Engineer: The target is the large ribosomal subunit protein bL21 from Bacillota, or a domain of it: MYAVIVTGGKQFKVSEGDELEVEKLDAQVGDKVEIQYILKVDGEGMSTQTGVVTAEVLEHGKGDKIVVFKYKAKKNERRKNGHRQPFTRIRITSIA

The starting nanobody, numbered sequentially along its chain, is: QVQLVESGGGSVQAGGSLRLSCAASGYTYDISKMAWFRQAPGKGDERVAVIKISDGSTNYADSVKGRFTISQDNAKNTVYLQMNSLKPEDTALYYCASLRLIEDYVYKLNWGQGTQVTVSS

A model of the two together, with the target as the first chain:
Amino acid sequence: MYAVIVTGGKQFKVSEGDELEVEKLDAQVGDKVEIQYILKVDGEGMSTQTGVVTAEVLEHGKGDKIVVFKYKAKKNERRKNGHRQPFTRIRITSIA
Amino acid sequence: QVQLVESGGGSVQAGGSLRLSCAASGYTYDISKMAWFRQAPGKGDERVAVIKISDGSTNYADSVKGRFTISQDNAKNTVYLQMNSLKPEDTALYYCASLRLIEDYVYKLNWGQGTQVTVSS
Repeated sequence: MYAVIVTGGKQFKVSEGDELEVEKLDAQVGDKVEIQYILKVDGEGMSTQTGVVTAEVLEHGKGDKIVVFKYKAKKNERRKNGHRQPFTRIRITSIA
Repeated sequence: QVQLVESGGGSVQAGGSLRLSCAASGYTYDISKMAWFRQAPGKGDERVAVIKISDGSTNYADSVKGRFTISQDNAKNTVYLQMNSLKPEDTALYYCASLRLIEDYVYKLNWGQGTQVTVSS
């Protein structure tokens, strides 16, 4: 069984016990969050009923640095940038 | 901070009924939904019932449909769980939760301390 959730403009296929990084949520580590799913797939097939995934916030952070070569964006100047995207790591505790 | 106070738990024989109450106080202005969750020994959290504060619409876990009813007081921020036809598998610590919308379709939960419900055969 799995559900598809949308958060931060991205879709995620999740099952109970999964950990994933999502766009940063306005919540504290240890908080529980509830996310509506857009569909659920189980032994009875696909469901689009109003249902939810419950998750625990495990940590907040920034992603790994991404080295971006910006030669064309900055006047013949060669430079490296680190971009770190804020994220929240969550653990799926239940799908209803 | 929102403070949630549950009451009404206890012991009952199978087939019996209990009514749980949850009073919310403090920063209640941004609560979108109220819910009852339960945690049985060795199991994860299960949302058994939820009510949307603005319109009173409800939803139930399949395991309790037809037996449990969530309702709200006209005074708002107070909800009840009427539990009928109780079974031993309904034994759990029952938590009231408030749900505040923090992102599109994502809610932060705030929990009470819970009230124990024990159903003996």

Where do they meet?

Analyst: Mainly along the target strand from Asp31 to Gln36. The binder's CDR3 pairs with it, backbone to backbone: Tyr105 with target Gln36, Tyr107 with target Glu34 and Leu109 with target Lys32. Binder Arg47 and Lys108 add salt bridges to target Glu34 and Asp31, respectively. The structures and all effects on binding are a model's predictions, presumably reasonable but not measured.

Engineer: Take that design as the reference, and all changes as the binder's. What about I102Y with L109W?

Analyst: That variant comes out far behind in the prediction, with no reliable placement on the target. In the reference, Ile102 touches target Asp26, and Leu109 lies across target Lys32, Val33 and Glu34. Large rings may crowd these spots, though either change could be responsible.

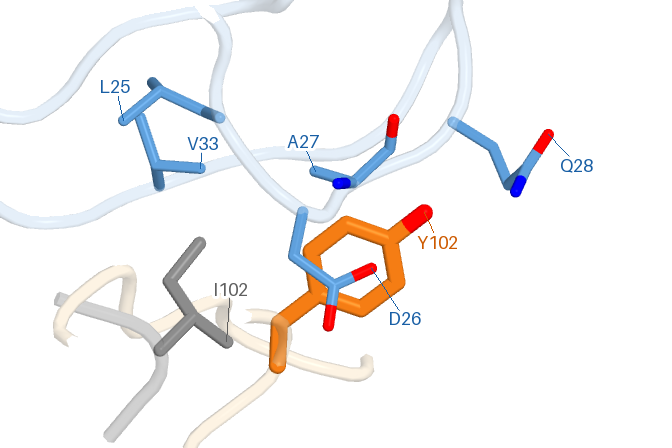
I102Y overlaid on the reference pose near target Leu25, Asp26 and Ala27, with the old side chain gray, the new one orange and target residues blue. Only one of the repeated predictions is pictured each time, with dashes for its possible hydrogen bonds; only those that persist from model to model count as bonds in the text.

Engineer: And L109W with Y107Q?

Analyst: It is a poorer predicted binder, and its position is uncertain. Both changes fall on residues that pair with the target strand, at Lys32 and Glu34, so their effects cannot be separated.

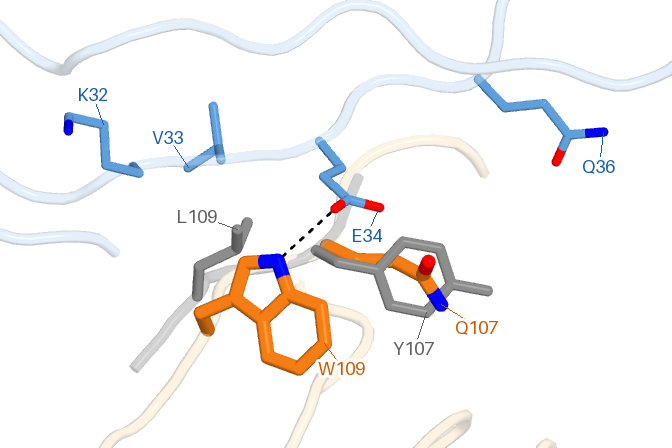
L109W and Y107Q beside target Lys32, Val33, Glu34 and Gln36.

Engineer: What does Y107I do alone?

Analyst: It is predicted to be very damaging, and no convincing complex emerges. Tyr107 bonds to target Glu34 through its backbone, which isoleucine could also do, so that contact doesn't explain the loss. The ring may help support the shape of CDR3.

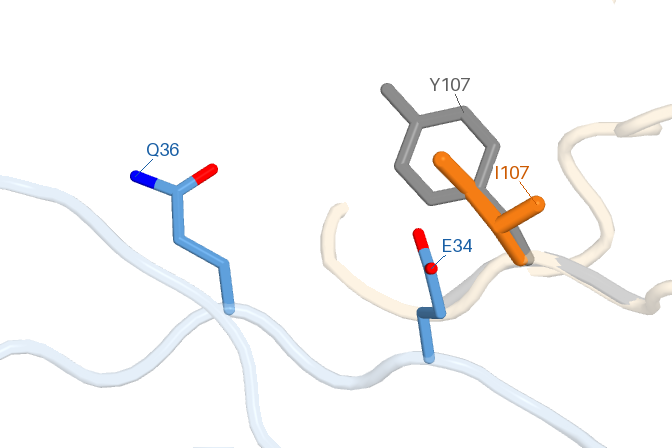
Y107I near target Glu34 and Gln36.

Engineer: How about L109I?

Analyst: The calculation favors it, and it becomes the reference. Ile109 keeps the backbone bond to target Lys32 and the same neighbors as leucine, while binder Lys108 loses some close contact with target Asp31. The contacts show no reason for the gain, but isoleucine's branching near the backbone generally suits a strand, which may help here.

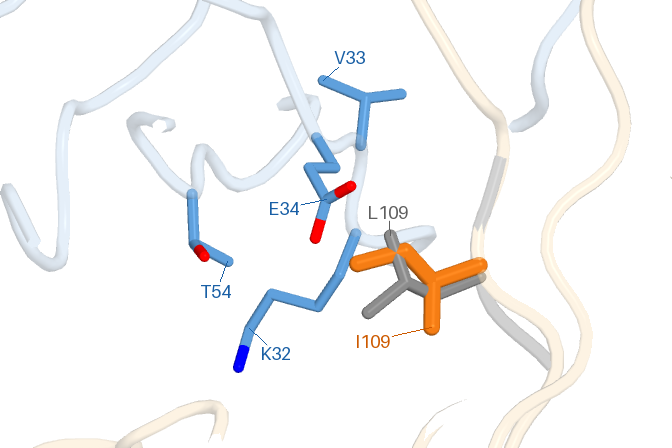
L109I with target Lys32, Val33, Glu34 and Thr54.

Engineer: What happens on adding L101Q and D104P?

Analyst: The pair comes out ahead in the prediction and joins the reference. Leu101 has no lasting hold on the target, Asp104 only grazes target Val6, and neither replacement makes a stable contact. Around them, binder Tyr105 gains target Val6 and Lys108 gains target Ala27, while binder Glu103 and Val106 leave target Leu25. That suggests a reshaped loop, perhaps stiffened by proline, although neither change is tested alone.

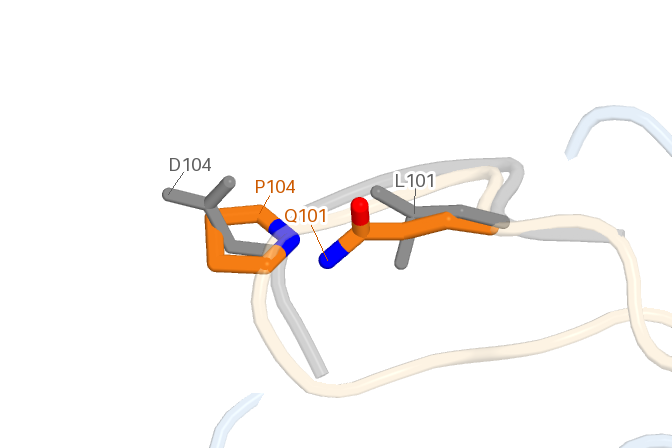
L101Q and D104P, with no target residue near enough to draw.

Engineer: What about Y105V and K108V?

Analyst: Together they are predicted to be very harmful, leaving the binding arrangement unresolved. Tyr105 rests against target Val6 and Gln36, and Lys108 reaches target Ala27 and Asp31. Valine is shorter than both and cannot form the salt bridge to that aspartate, so lost reach and lost charge are both plausible causes.

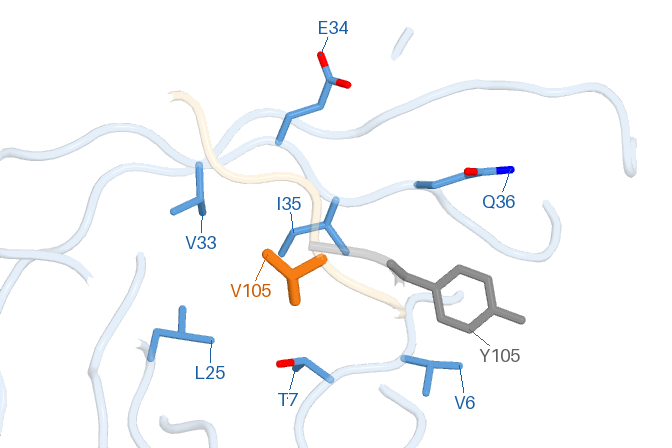
Y105V overlaid on the reference pose, near target Val6, Thr7, Ile35 and Gln36.

Engineer: Suppose we make R100Y and E103K.

Analyst: The calculation disfavors that. Arg100 has a salt bridge to target Asp26, whereas tyrosine finds no regular partner. Glu103 hydrogen-bonds to target Thr7 and the backbone of Gly8, while lysine turns to target Glu23 and Leu25. New salt bridges form, from Lys103 to target Glu23 and from binder Lys33 to target Glu34, but apparently do not repay what is lost.

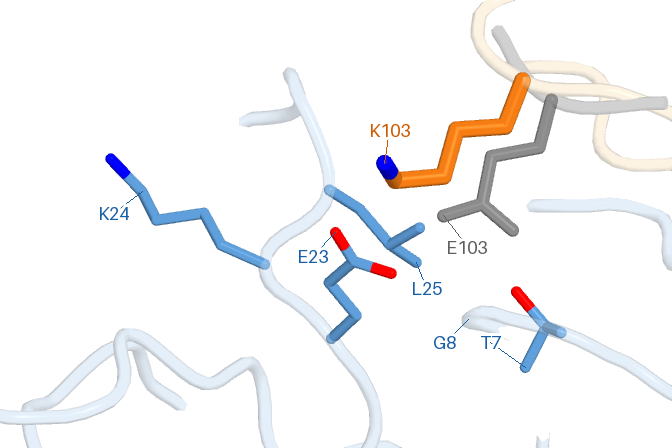
E103K among target Thr7, Gly8, Glu23, Lys24 and Leu25.

Engineer: And E103L, V106T, Y107K and I109D together?

Analyst: That variant falls far behind in the prediction and cannot be placed with any certainty. Leucine cannot make Glu103's side-chain hydrogen bonds, threonine brings a hydroxyl to where Val106 meets target Ile35, and the ring at 107 is gone. Asp109 would also put a negative charge near target Glu34. Any of these could contribute.

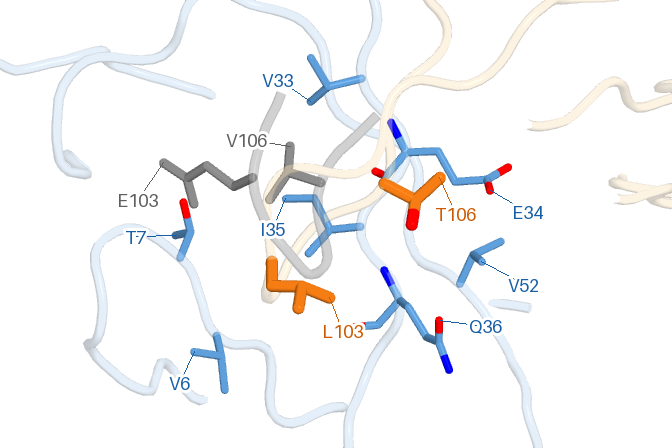
E103L and V106T overlaid on the reference pose, with target Val6, Thr7, Glu34 and Ile35.

Engineer: What about D30I, in CDR1?

Analyst: It is predicted to be harmless but no help, so the reference stands. Neither aspartate nor isoleucine engages the target consistently there, which fits the neutral result.

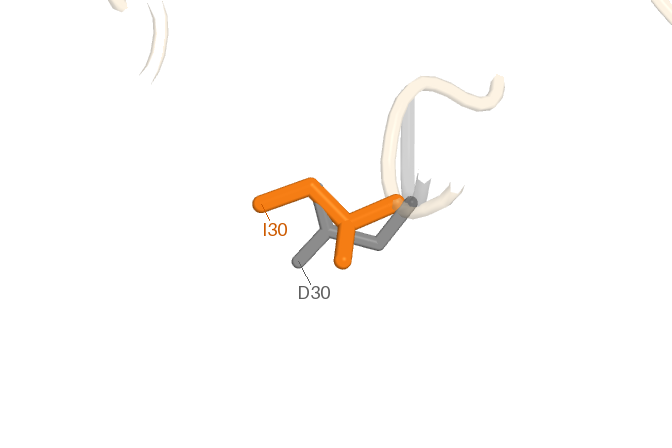
D30I, with no target residue within drawing range.

Engineer: How do L99I, I102L, Y105W and Y107L fare?

Analyst: They give a much poorer predicted binder, with no trustworthy geometry. In the reference, Leu99 touches target Glu34, Ile102 covers target Leu25 and Asp26, and both tyrosines pair with the target strand. The replacements are all hydrophobic, so shape may matter more than greasiness, but no single culprit can be named.

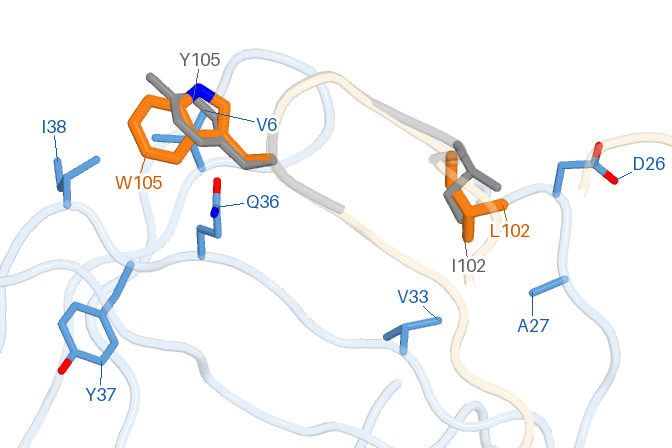
Y105W and I102L near target Val6, Asp26, Gln36 and Ile38.

Engineer: Consider Y105E, V106T, Y107L and I109M.

Analyst: The set is strongly disfavored by the calculation. The backbone pairing survives, Met109 keeps isoleucine's contacts, Thr106 adds target Val33, and Glu105 gains a hydrogen bond to target Thr7. However, binder Glu103 loses its bonds to target Thr7 and Gly8, and binder Arg47 leaves target Val52. The two glutamates may compete for one spot. Strand pairing alone appears insufficient.

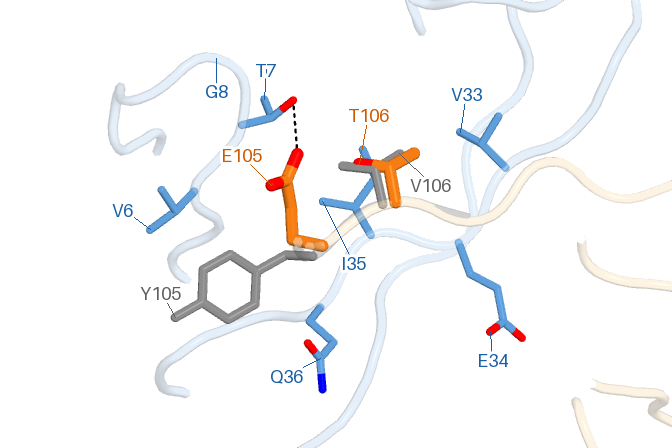
Y105E and V106T with target Val6, Thr7, Gly8, Val33 and Ile35.

Engineer: What about S32A, K52R, I53R and Y105R?

Analyst: These are predicted to be advantageous, and all enter the reference. Arg105 retains tyrosine's backbone bond and side-chain contact with target Gln36, and trades target Val6 for Ile38, plausibly using its long hydrocarbon stem. Binder positions 32, 52 and 53 stay clear of lasting contact before and after, but nearby binder Lys33 gains a salt bridge to target Glu34. The credit belongs to the group.

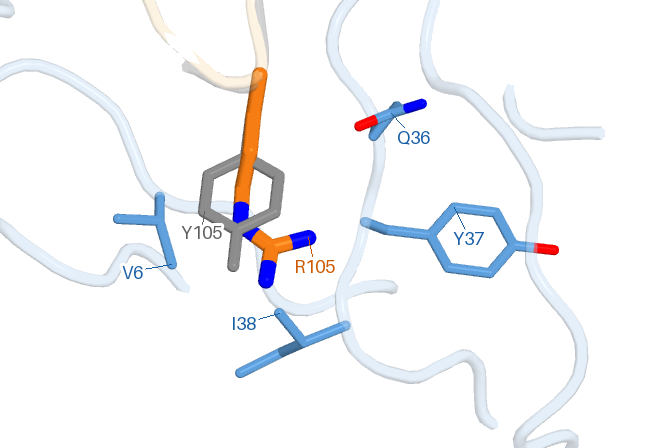
Y105R beside target Val6, Gln36, Tyr37 and Ile38.

Engineer: And V106R on its own?

Analyst: It is predicted to be severely damaging, and the model no longer settles on a complex. Val106 sits against target Ile35, a hydrophobic contact that probably has neither room for arginine nor a partner for its charge.

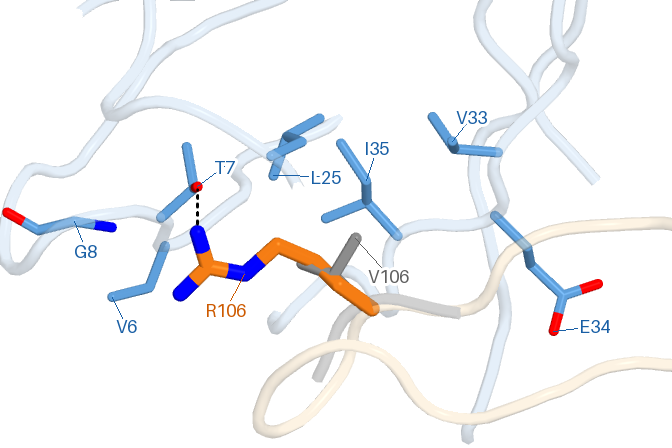
V106R near target Val6, Leu25, Val33 and Ile35.

Engineer: What do K33R and K108R do?

Analyst: They come out behind in the prediction. Binder Arg33 loses lysine's salt bridge to target Glu34 and merely brushes target Gln36. Arg108 still reaches target Ala27 and keeps the salt bridge to Asp31, though with less close contact. Binder Leu99 also leaves target Glu34, so weaker engagement of that glutamate may be the cost.

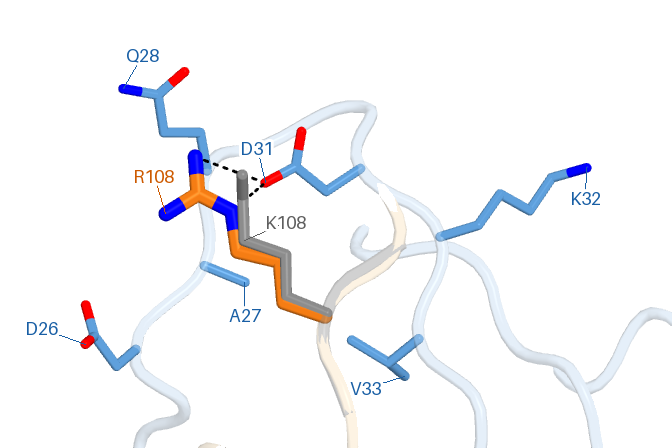
K108R with target Asp26, Ala27, Gln28 and Asp31.

Engineer: How about I102T, E103F, R105L and Y107R?

Analyst: The predicted harm is large, with no dependable fit to inspect. Threonine offers less nonpolar surface than Ile102 to target Leu25, and phenylalanine cannot replace Glu103's bonds to target Thr7 and Gly8. Leucine shortens the side chain reaching target Ile38, and Tyr107 is removed too. Their shares of the loss are unknown.

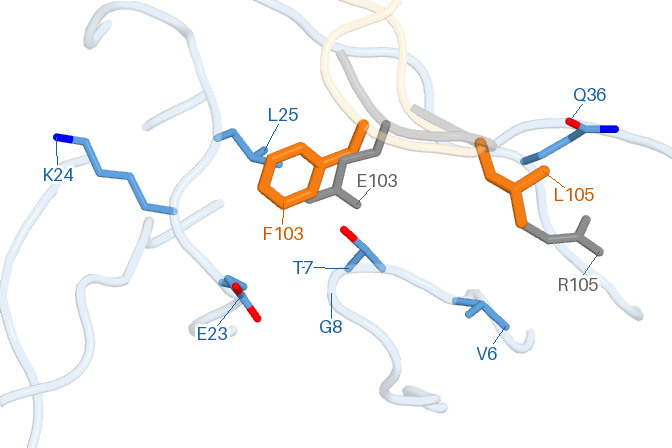
R105L and E103F near target Thr7, Gly8, Leu25 and Gln36.

Engineer: And L99I, R100F, R105W and Y107R?

Analyst: That is a far poorer predicted binder. Trp105 adds target Val6 to its contacts, and Arg107 forms a salt bridge with target Glu34. But binder Lys33 loses its own bridge to that glutamate, and Ile99 lacks leucine's contact with it. Phe100 touches target Asp26 without balancing its charge, binder Asp30 now lies near that same aspartate, and binder Asp45 loses its bridge to target Lys32. The disrupted charge pairing probably outweighs the gains.

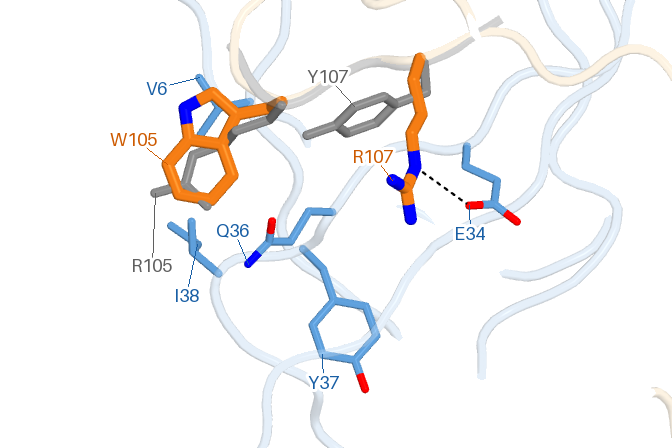
R105W and Y107R with target Val6, Glu34, Gln36 and Ile38.

Engineer: Which design is best overall?

Analyst: The one carrying S32A, K52R, I53R, L101Q, D104P, Y105R and L109I. It comes out far ahead of the start in the prediction, with moderate confidence in its interface. Its sequence is: QVQLVESGGGSVQAGGSLRLSCAASGYTYDIAKMAWFRQAPGKGDERVAVIRRSDGSTNYADSVKGRFTISQDNAKNTVYLQMNSLKPEDTALYYCASLRQIEPRVYKINWGQGTQVTVSS

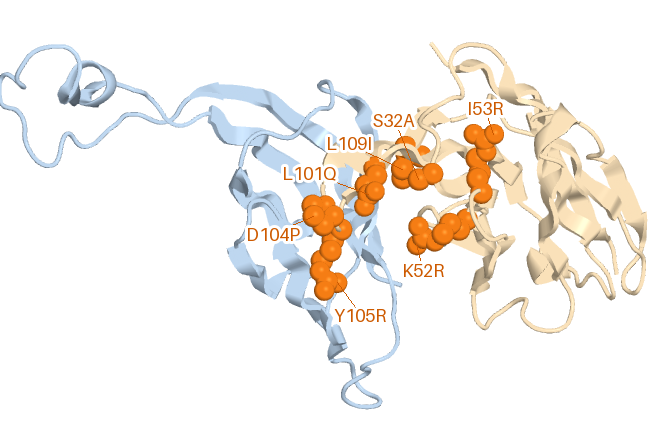
The final complex, with the target pale blue, the binder pale orange and side chains that differ from the start as orange spheres.

Engineer: So what does this target want from a binder?

Analyst: The predictions favor a CDR3 strand whose positions 105, 107 and 109 pair with target Gln36, Glu34 and Lys32. Along it, they favor a long side chain such as arginine at 105, a small hydrophobic one at 106 against target Ile35, tyrosine at 107 and isoleucine at 109. Binder Ile102 covers target Leu25, and binder Glu103 supplies hydrogen-bond acceptors for target Thr7 and Gly8.

Around that core, they favor matched charges: binder Lys33 and Arg47 for target Glu34, binder Arg100 for target Asp26, binder Lys108 for target Asp31, and binder Asp45 for target Lys32.

The clearest things to avoid are arginine at 106 and isoleucine at 107, each predicted to be very harmful alone. Evidence from combined changes also argues against any other replacement tried for Tyr107, tryptophan at 109, and giving up established polar contacts for new ones.